# Side chains at the interface of a two-helix minibinder and a DNA-deoxyinosine glycosylase

## The sequences and the site

The target is a DNA-deoxyinosine glycosylase from Flavobacteriaceae, possibly one domain of it: MKTAFLPFIDSESEIIILGTFPSEKSLDRMEYYGNKQNQFWKLIYDVYETEYESVYSERLLFLKENKVALWDIFQSCERKGSLDSNIMHPEANDFEKLFANYPNLIKIVFSSKNAYNYYKKYVGNNFGKEILIMPSTSGLYASMNYNDKLEIWKKIK

The binder is a 66-residue minibinder, and its starting sequence is: GRRERRRERLKELRQQLRHQFGEARVYARELQRSPDPDLRYRLQQAQAEILRLLEQLDEVERRLRR

Modelled complex:
């Protein structure tokens, strides 16, 4: 049984970005999107036109300054490796409680189509929020080039 | 002065963050080997402390930008 991170969020957050569940490398480092092959951090810095920061705690403060929160759909599951298709016995986070506690959230951004599909299946309610579905930032599936991903990701602003 | 005390506070907060990330990584690795409710609780406490320290770091950084 693997356990996901606590949400990175505060009362000023306006956008929450949801993945399915952390990769093995992310869990090992205790960092959202911690696999070096994952393009999330490079993309999000380019979206906000800010110079990349190598220190993780400073990257979290960068997100906070831009009112961006992070979480995942599942708080726990069983999974070998990092593939979403290997997820077994998932337990979803309580999003009703999240949106009640953080009323400034206006957008839910899914960091992949798979994340959106899992959210629909296990949560279902969008709580009146705008929904944005983004191309995966994973290095495991790179059929879309970086610049095309970036143009789509820019829509979260 | 006041700015120097704030810079020293930043240094202390960053050191505390490095410590808490180190603790969290140890607990996470041990949990991958064997499920343990006490380790899971300790990991959650470490994550909560990281979030608390990040709030303090943000506040000090904002004051230094004034």
């Amino acid at each position: 049984m693997k356990t996901a991170f606590l949400p990175f969020i505060d009362s000023e957050s306006e956008i929450i970005i949801l993945g399915t569940f952390p990769s093995e490398k992310s869990l090992d480092r205790m960092e959202y999107y911690g696999n070096k092959q994952n393009q999330f951090w490079k993309l999000i810095y380019d979206v906000y036109e800010t110079e990349y920061e190598s220190v993780y705690s400073e990257r979290l403060l960068f997100l906070k300054e831009n009112k961006v929160a992070l979480w995942d759909i599942f708080q726990s599951c069983e999974r070998k490796g990092s593939l979403d298709s290997n997820i077994m016995h998932p337990e979803a986070n309580d999003f009703e409680k999240l949106f009640a506690n953080y009323p400034n959230l206006i957008k839910i951004v899914f960091s992949s189509k798979n994340a959106y599909n899992y959210y629909k299946k296990y949560v279902g309610n969008n709580f009146g929020k705008e929904i944005l579905i983004m191309p995966s930032t994973s290095g495991l599936y790179a059929s879309m080039n970086y610049n095309d991903k970036l143009e789509i990701w820019k829509k979260i602003k | 002065g006041r700015r120097e005390r704030r810079r020293e506070r930043l240094k202390e907060l960053r050191q505390q963050l490095r410590h808490q990330f180190g603790e969290a990584r140890v607990y996470a690795r041990e949990l991958q080997r064997s499920p343990d409710p006490d380790l899971r609780y300790r990991l959650q406490q470490a994550q909560a402390e990281i979030l608390r320290l990040l709030e303090q770091l943000d506040e000090v950084e904002r004051r230094l930008r004034r």

All structures here are models, and every effect on binding is a computed estimate that no experiment has yet tested.

The binder lays two helices against the target. The site combines an N-terminal loop (Thr3 to Glu12), a short stretch around Asp28 to Glu31, and a helix running from Tyr56 to Glu65. It is greasy in places (Leu6, Phe8, Met30, Leu60, Leu61) and carries many acids, with Lys64 as a basic exception. In the starting model, binder helix 1 places Arg14 by Glu58, Phe21 on Tyr56, and Arg25 by Arg29, Met30 and Glu31. Helix 2 sets Gln47 and Leu51 over the loop, and Leu54, Leu57 and Asp58 along the target's helix.

## Around Tyr56 and the Lys64–Glu65 end

The first candidate carries the swap Phe21Leu, in binder helix 1. It is predicted to bind far worse than the starting design, which stays the current lead. Phe21 packs against the target's Tyr56. The leucine is not placed with confidence, so its new contacts cannot be read. A likely reason for the drop is the loss of the aromatic ring facing Tyr56.

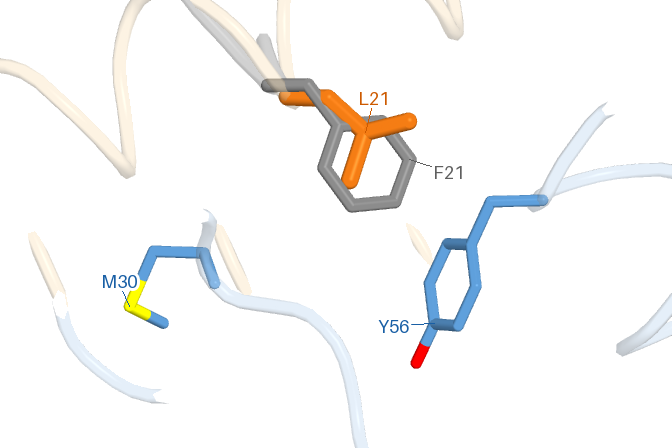
Close-up of Phe21Leu, with the old side chain in gray, the new one in orange, and target residues Met30 and Tyr56 in blue. Dashes in these pictures mark polar contacts in a single prediction; some don't hold up in repeat predictions, and the text doesn't count them.

The next candidate carries Asp58Gln, in binder helix 2. It is far superior by the score and becomes the current lead. Asp58 packs on the target's Lys64 and forms a salt bridge with it. Gln58 gives up that salt bridge but packs on and hydrogen-bonds to both Lys64 and Glu65, while the binder's Arg62 gains a salt bridge with Glu65. The binder's Arg40 loses a hydrogen bond to Thr3. Probably a neutral side chain that can hydrogen-bond suits this mixed-charge spot better than an acid sitting near Glu65.

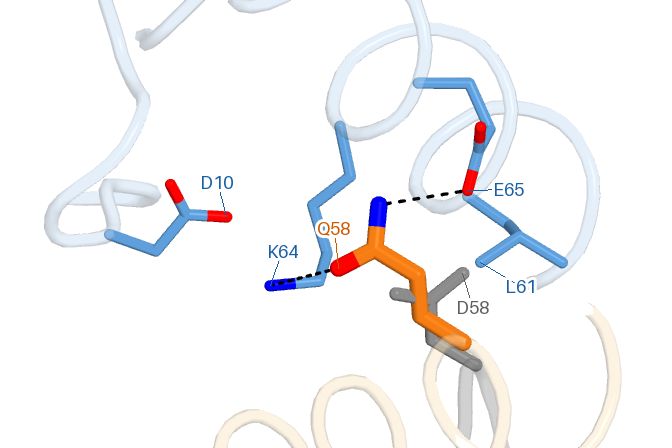
Close-up of Asp58Gln with target residues Asp10, Leu61, Lys64 and Glu65.

## The acidic stretch from Asp28 to Glu31

Here the candidate carries Gln32Arg, near the end of binder helix 1. The predicted effect is close to nil, and the lead is unchanged. Gln32 makes only slight contact with the target's Glu24, Leu27 and Asp28, whereas Arg32 forms a salt bridge with Asp28. The contacts alone would suggest a gain, and they do not explain why none appears.

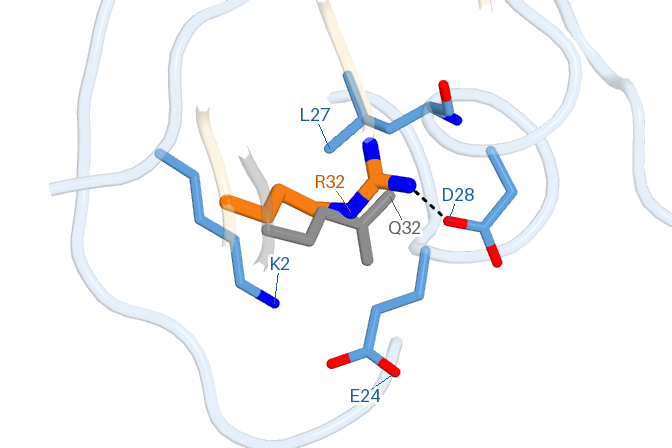
Close-up of Gln32Arg with target residues Lys2, Glu24, Leu27 and Asp28.

The following candidate carries Arg25Gln, in the middle of helix 1. It is a poorer predicted binder than the current lead and is set aside. Arg25 hydrogen-bonds to the backbone of the target's Arg29, packs on Arg29 and Met30, and forms a salt bridge with Glu31. Gln25 keeps all of this except the salt bridge, and Arg40 regains its hydrogen bond to Thr3. The lost charge pairing with Glu31 is the likely cost.

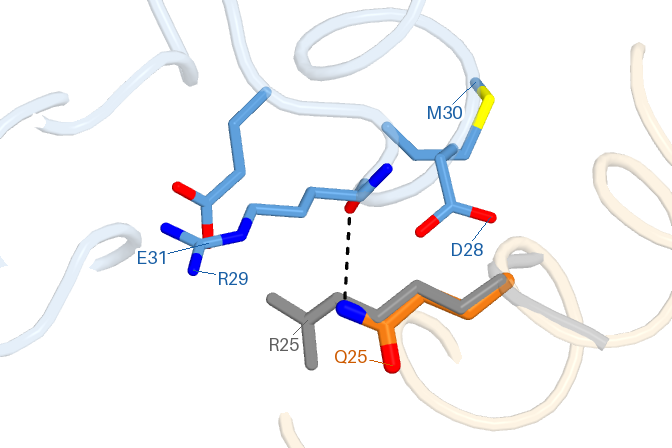
Close-up of Arg25Gln with target residues Asp28, Arg29, Met30 and Glu31.

## Leu6 and the far end of helix 2

Another candidate carries Ala48Arg, in helix 2 opposite the target's N-terminal loop. It is predicted to bind better and becomes the current lead, now with both Gln58 and Arg48. Ala48 makes only slight contact with Leu6; Arg48 packs on it, and Arg40 again hydrogen-bonds to Thr3. The longer side chain plausibly covers Leu6 in a way alanine is too small to do.

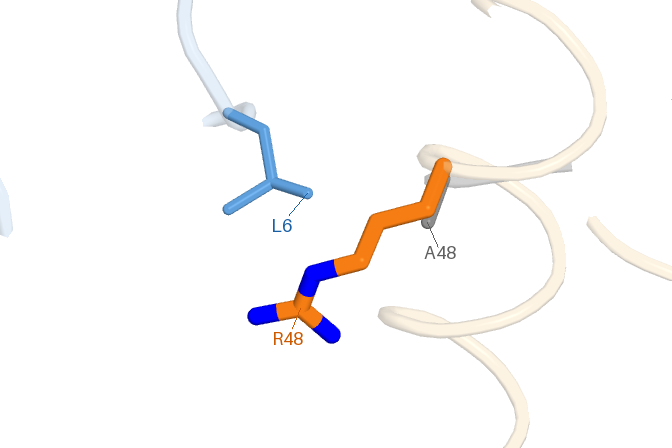
Close-up of Ala48Arg with target residue Leu6.

On this lead, a candidate carries Gln58Asn. It is predicted to bind more weakly, so Gln58 stays. The glutamine packs on Leu61, Lys64 and Glu65 and hydrogen-bonds to the last two. Asn58 retains only packing on Lys64, and Arg62 loses its salt bridge with Glu65. Asparagine has the same amide group on a shorter chain, so reach is the probable difference.

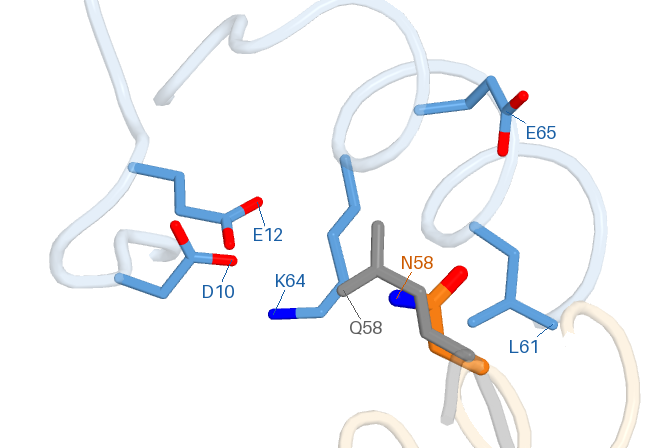
Close-up of Gln58Asn with target residues Asp10, Glu12, Leu61, Lys64 and Glu65.

## Phe8, Tyr56 and Glu58

The next candidate carries Leu51Val, in helix 2. The predicted effect is strongly negative, and the lead stands. Leu51 packs on the target's Phe8, while Val51 makes only slight contact with it. Elsewhere, the binder's Glu55 loses its salt bridge with Lys64 and Gln58 loses its hydrogen bond to the same lysine. Valine's smaller side chain probably leaves Phe8 less well covered.

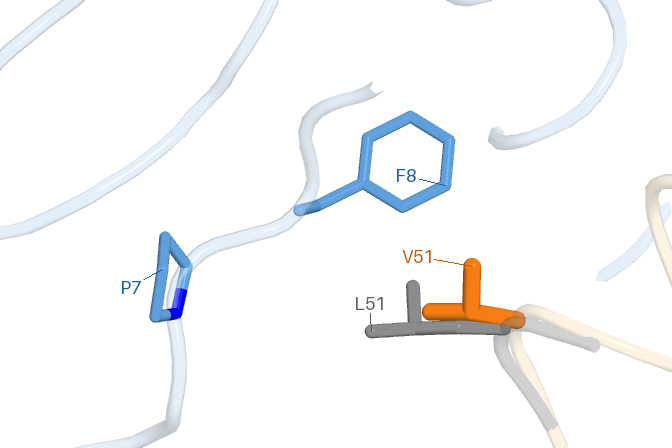
Close-up of Leu51Val with target residues Pro7 and Phe8.

A further candidate carries Phe21Leu, this time in the background of Gln58 and Arg48. By the score it is far inferior to the lead, and Phe21 is kept. Here the leucine is placed clearly and packs on both Tyr56 and Ser57, with the binder's Leu17 also reaching Ser57. Against that, Gln58 loses its hydrogen bond to Lys64 and Arg62 its salt bridge with Glu65. More contacts at position 21 do not compensate, which again fits a need for an aromatic ring beside Tyr56.

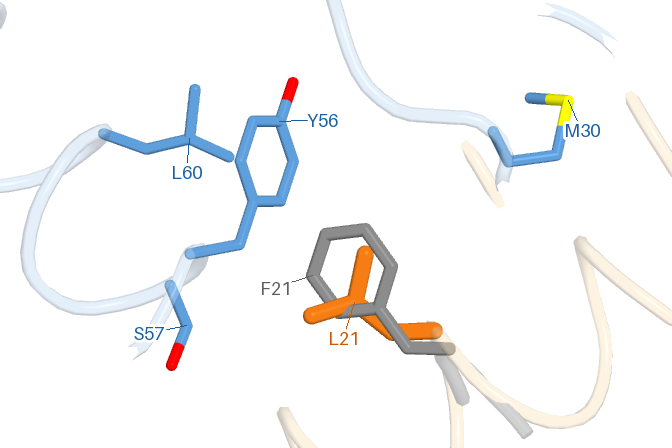
Close-up of Phe21Leu in the later background, with target residues Met30, Tyr56, Ser57 and Leu60.

Next comes a candidate with Arg14Gln, near the start of helix 1. It is a much poorer predicted binder, and the lead does not change. Arg14 forms a salt bridge with the target's Glu58; Gln14 makes only slight contact there. The simplest inference is that Glu58 calls for a positive partner, which neutral glutamine cannot be.

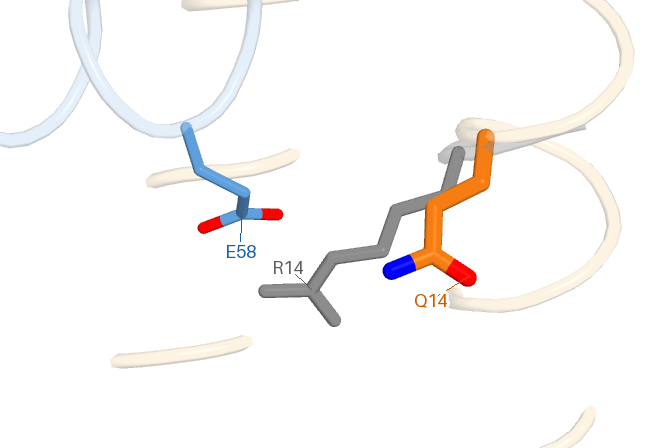
Close-up of Arg14Gln with target residue Glu58.

At the same position, a candidate carries Arg14Tyr. It too is predicted to bind far more weakly than the lead, and it is dropped. The salt bridge with Glu58 depends on arginine's charge, which tyrosine lacks. The model does not settle on a position for the new ring, so any contact it might make is unknown.

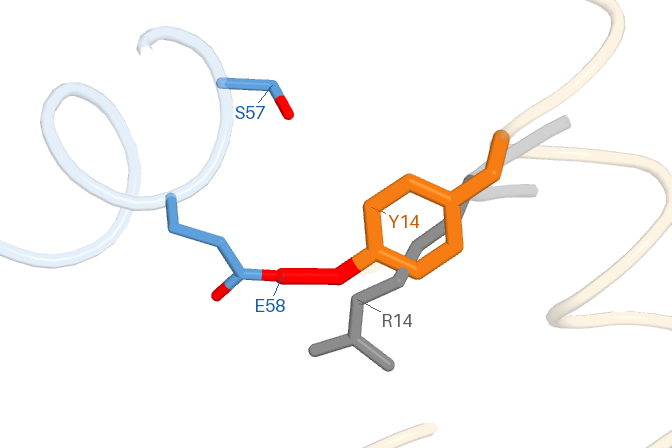
Close-up of Arg14Tyr with target residues Ser57 and Glu58.

## Both helices, from Lys64 back to Asp28

The candidate that follows carries Gln58His. It is inferior to the lead by the score, so Gln58 remains. His58 still packs on Lys64 and Glu65 but loses contact with Leu61 and both hydrogen bonds. Arg62 also loses its salt bridge with Glu65, and Arg40 its hydrogen bond to Thr3. Histidine's ring seems a less suitable polar partner here than glutamine's flexible amide.

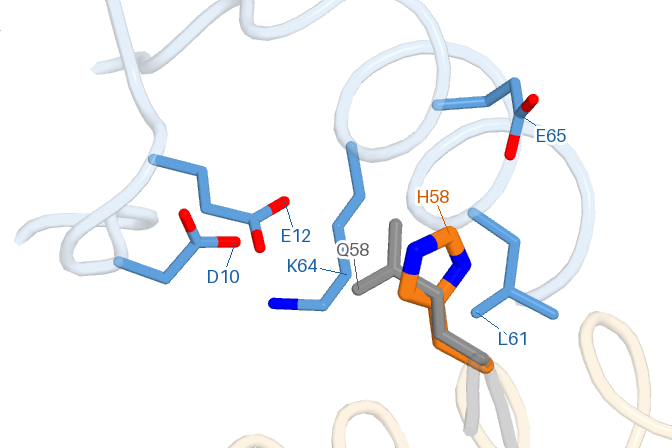
Close-up of Gln58His with target residues Asp10, Glu12, Leu61, Lys64 and Glu65.

Another candidate carries Arg25Tyr. The prediction is much weaker binding, and the lead keeps its arginine. Arg25 combines packing on Arg29 and Met30 with a salt bridge to Glu31 and a hydrogen bond to Arg29's backbone. Tyrosine's placement is uncertain, but it has no positive charge to offer Glu31, a likely part of the loss.

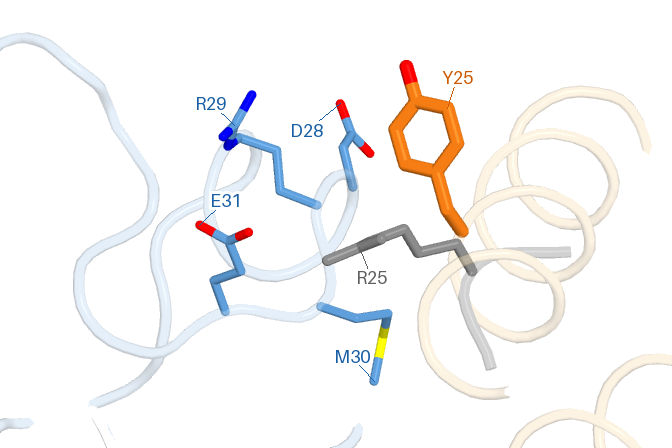
Close-up of Arg25Tyr with target residues Asp28, Arg29, Met30 and Glu31.

The next candidate carries Leu17Val, in helix 1. It scores about level with the lead, which is retained. Both side chains make only slight contact with the target's Ser57, so a small effect is unsurprising. Gln58 does lose its hydrogen bond to Lys64 and its packing on Glu65, and the contacts do not show why this goes unpunished.

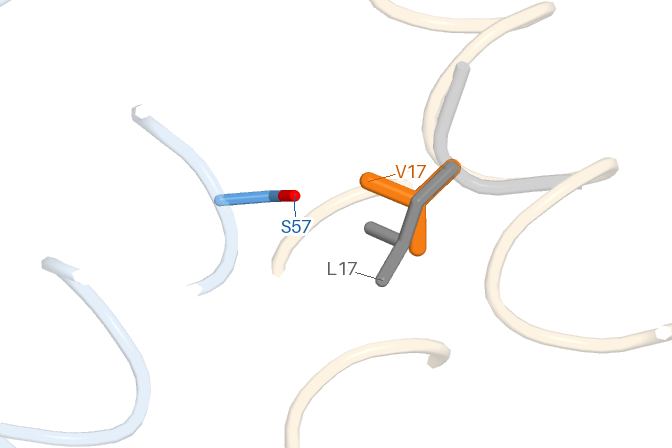
Close-up of Leu17Val with target residue Ser57.

Then a candidate carries Arg29Lys, also in helix 1. Its predicted binding is essentially unchanged, and the lead stays as it is. The binder's Arg29 forms a salt bridge with the target's Asp28; Lys29 keeps the positive charge but has no steady contact. That salt bridge therefore appears to contribute little.

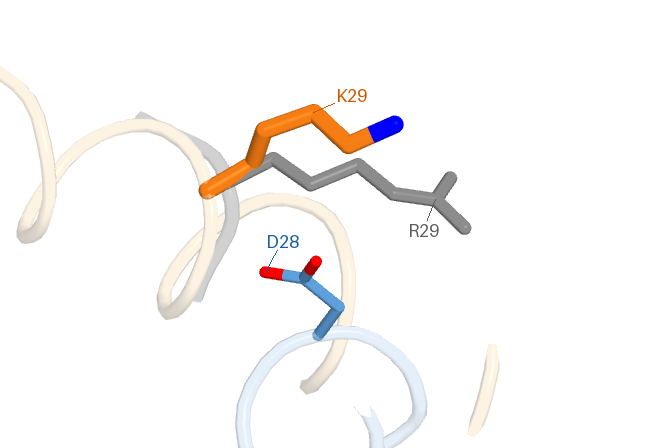
Close-up of Arg29Lys with target residue Asp28.

A candidate with Gln32Tyr comes next. It is predicted to bind worse than the lead and is not carried forward. Gln32 only grazes Asp28, and Tyr32 only grazes Lys2 and Glu24. With contacts so slight on both sides, the drop has no clear explanation in the model.

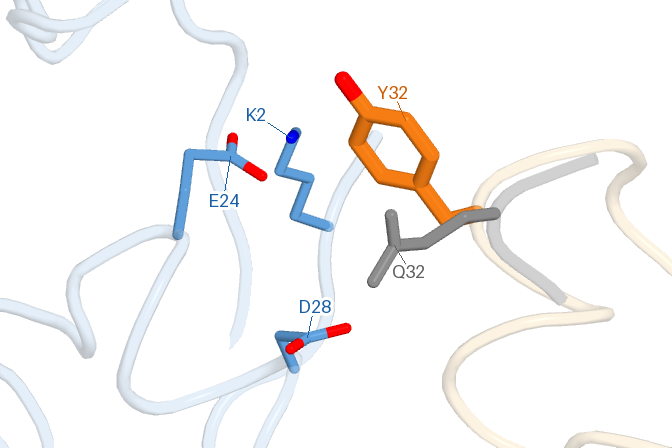
Close-up of Gln32Tyr with target residues Lys2, Glu24 and Asp28.

## Gln47 and Arg25 beside Met30

In helix 2, a candidate carries Gln47Met. It is a far poorer predicted binder, leaving the lead in place. Gln47 packs on Leu6 and Met30 and hydrogen-bonds to the backbone of Leu6. Met47 has no reliable placement. It is similar in length but lacks the amide, so the lost hydrogen bond is a reasonable suspect.

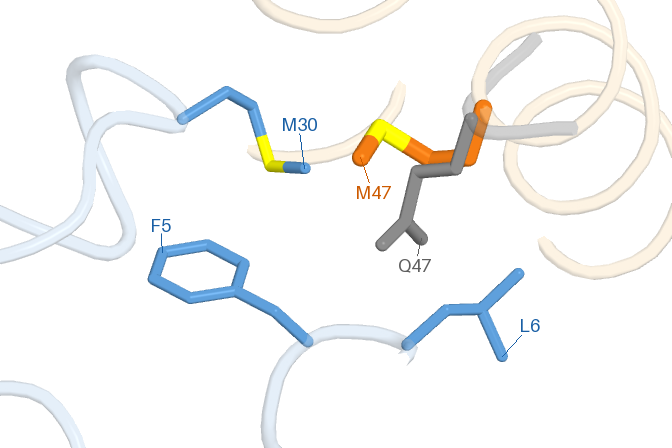
Close-up of Gln47Met, laid onto the earlier design's pose, with target residues Phe5, Leu6 and Met30.

The last candidate carries Arg25Ala. Its predicted effect is strongly negative, and the lead holds. Ala25 only skims Asp28, Arg29 and Met30, losing the salt bridge with Glu31 and the hydrogen bond to Arg29's backbone. Gln47 also loses its hydrogen bond to Leu6. Alanine is probably too small, as well as uncharged, to replace what arginine does here.

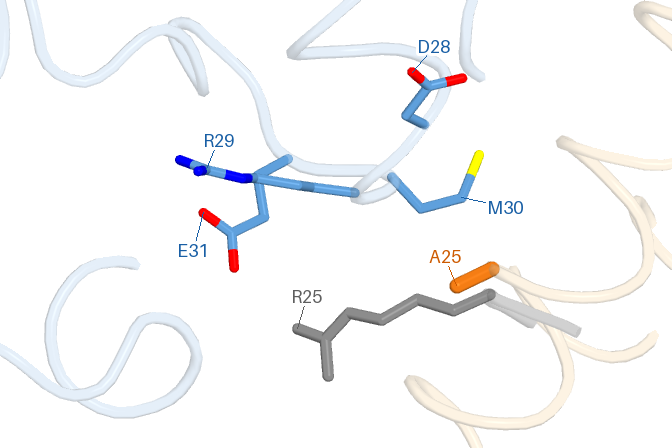
Close-up of Arg25Ala with target residues Asp28, Arg29, Met30 and Glu31.

## The final design

The best design overall is the starting sequence with Asp58Gln + Ala48Arg, predicted to bind far better than the start: GRRERRRERLKELRQQLRHQFGEARVYARELQRSPDPDLRYRLQQAQREILRLLEQLQEVERRLRR

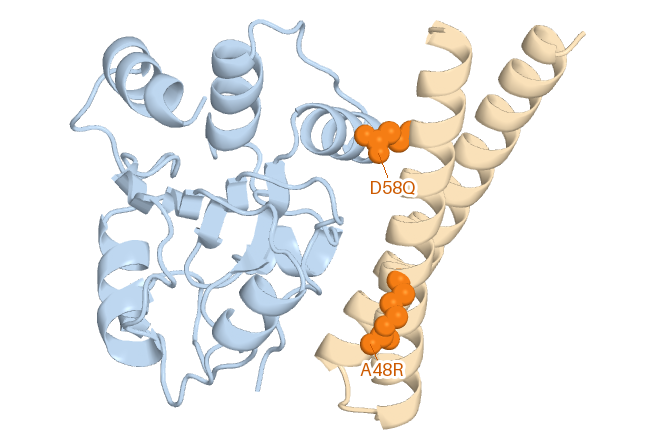
The whole final complex, with the target in pale blue, the binder in pale orange, and the side chains that differ from the start as orange spheres.

## What this target wants from a binder

The predictions favor an aromatic side chain at position 21, against Tyr56; leucine fails there in both backgrounds. They favor arginine at position 14, facing Glu58, where neither glutamine nor tyrosine serves. At position 25 they favor arginine again, for its charge beside Glu31 and its length over Arg29 and Met30. Glutamine, which keeps the packing, costs less than alanine or tyrosine.

On helix 2, the predictions favor leucine over valine at position 51, against Phe8, and glutamine over methionine at position 47, beside Leu6 and Met30. A long side chain at position 48 helps to cover Leu6, though only arginine has been compared with alanine. Position 58, between Lys64 and Glu65, favors a neutral, polar side chain with reach: glutamine surpasses aspartate, asparagine and histidine.

Some positions look more forgiving. Leu17Val and Arg29Lys change little, and at position 32 arginine is neutral while tyrosine is worse. Leu43, Leu54 and Leu57 also pack on the target, but no swap tests them.

What to avoid, on these predictions, is removing positive charge opposite Glu58 or Glu31, trimming the side chain that covers Phe8, or placing an acid at position 58. Nor is a new contact a guarantee: the salt bridge from Arg32 to Asp28 brings no predicted gain.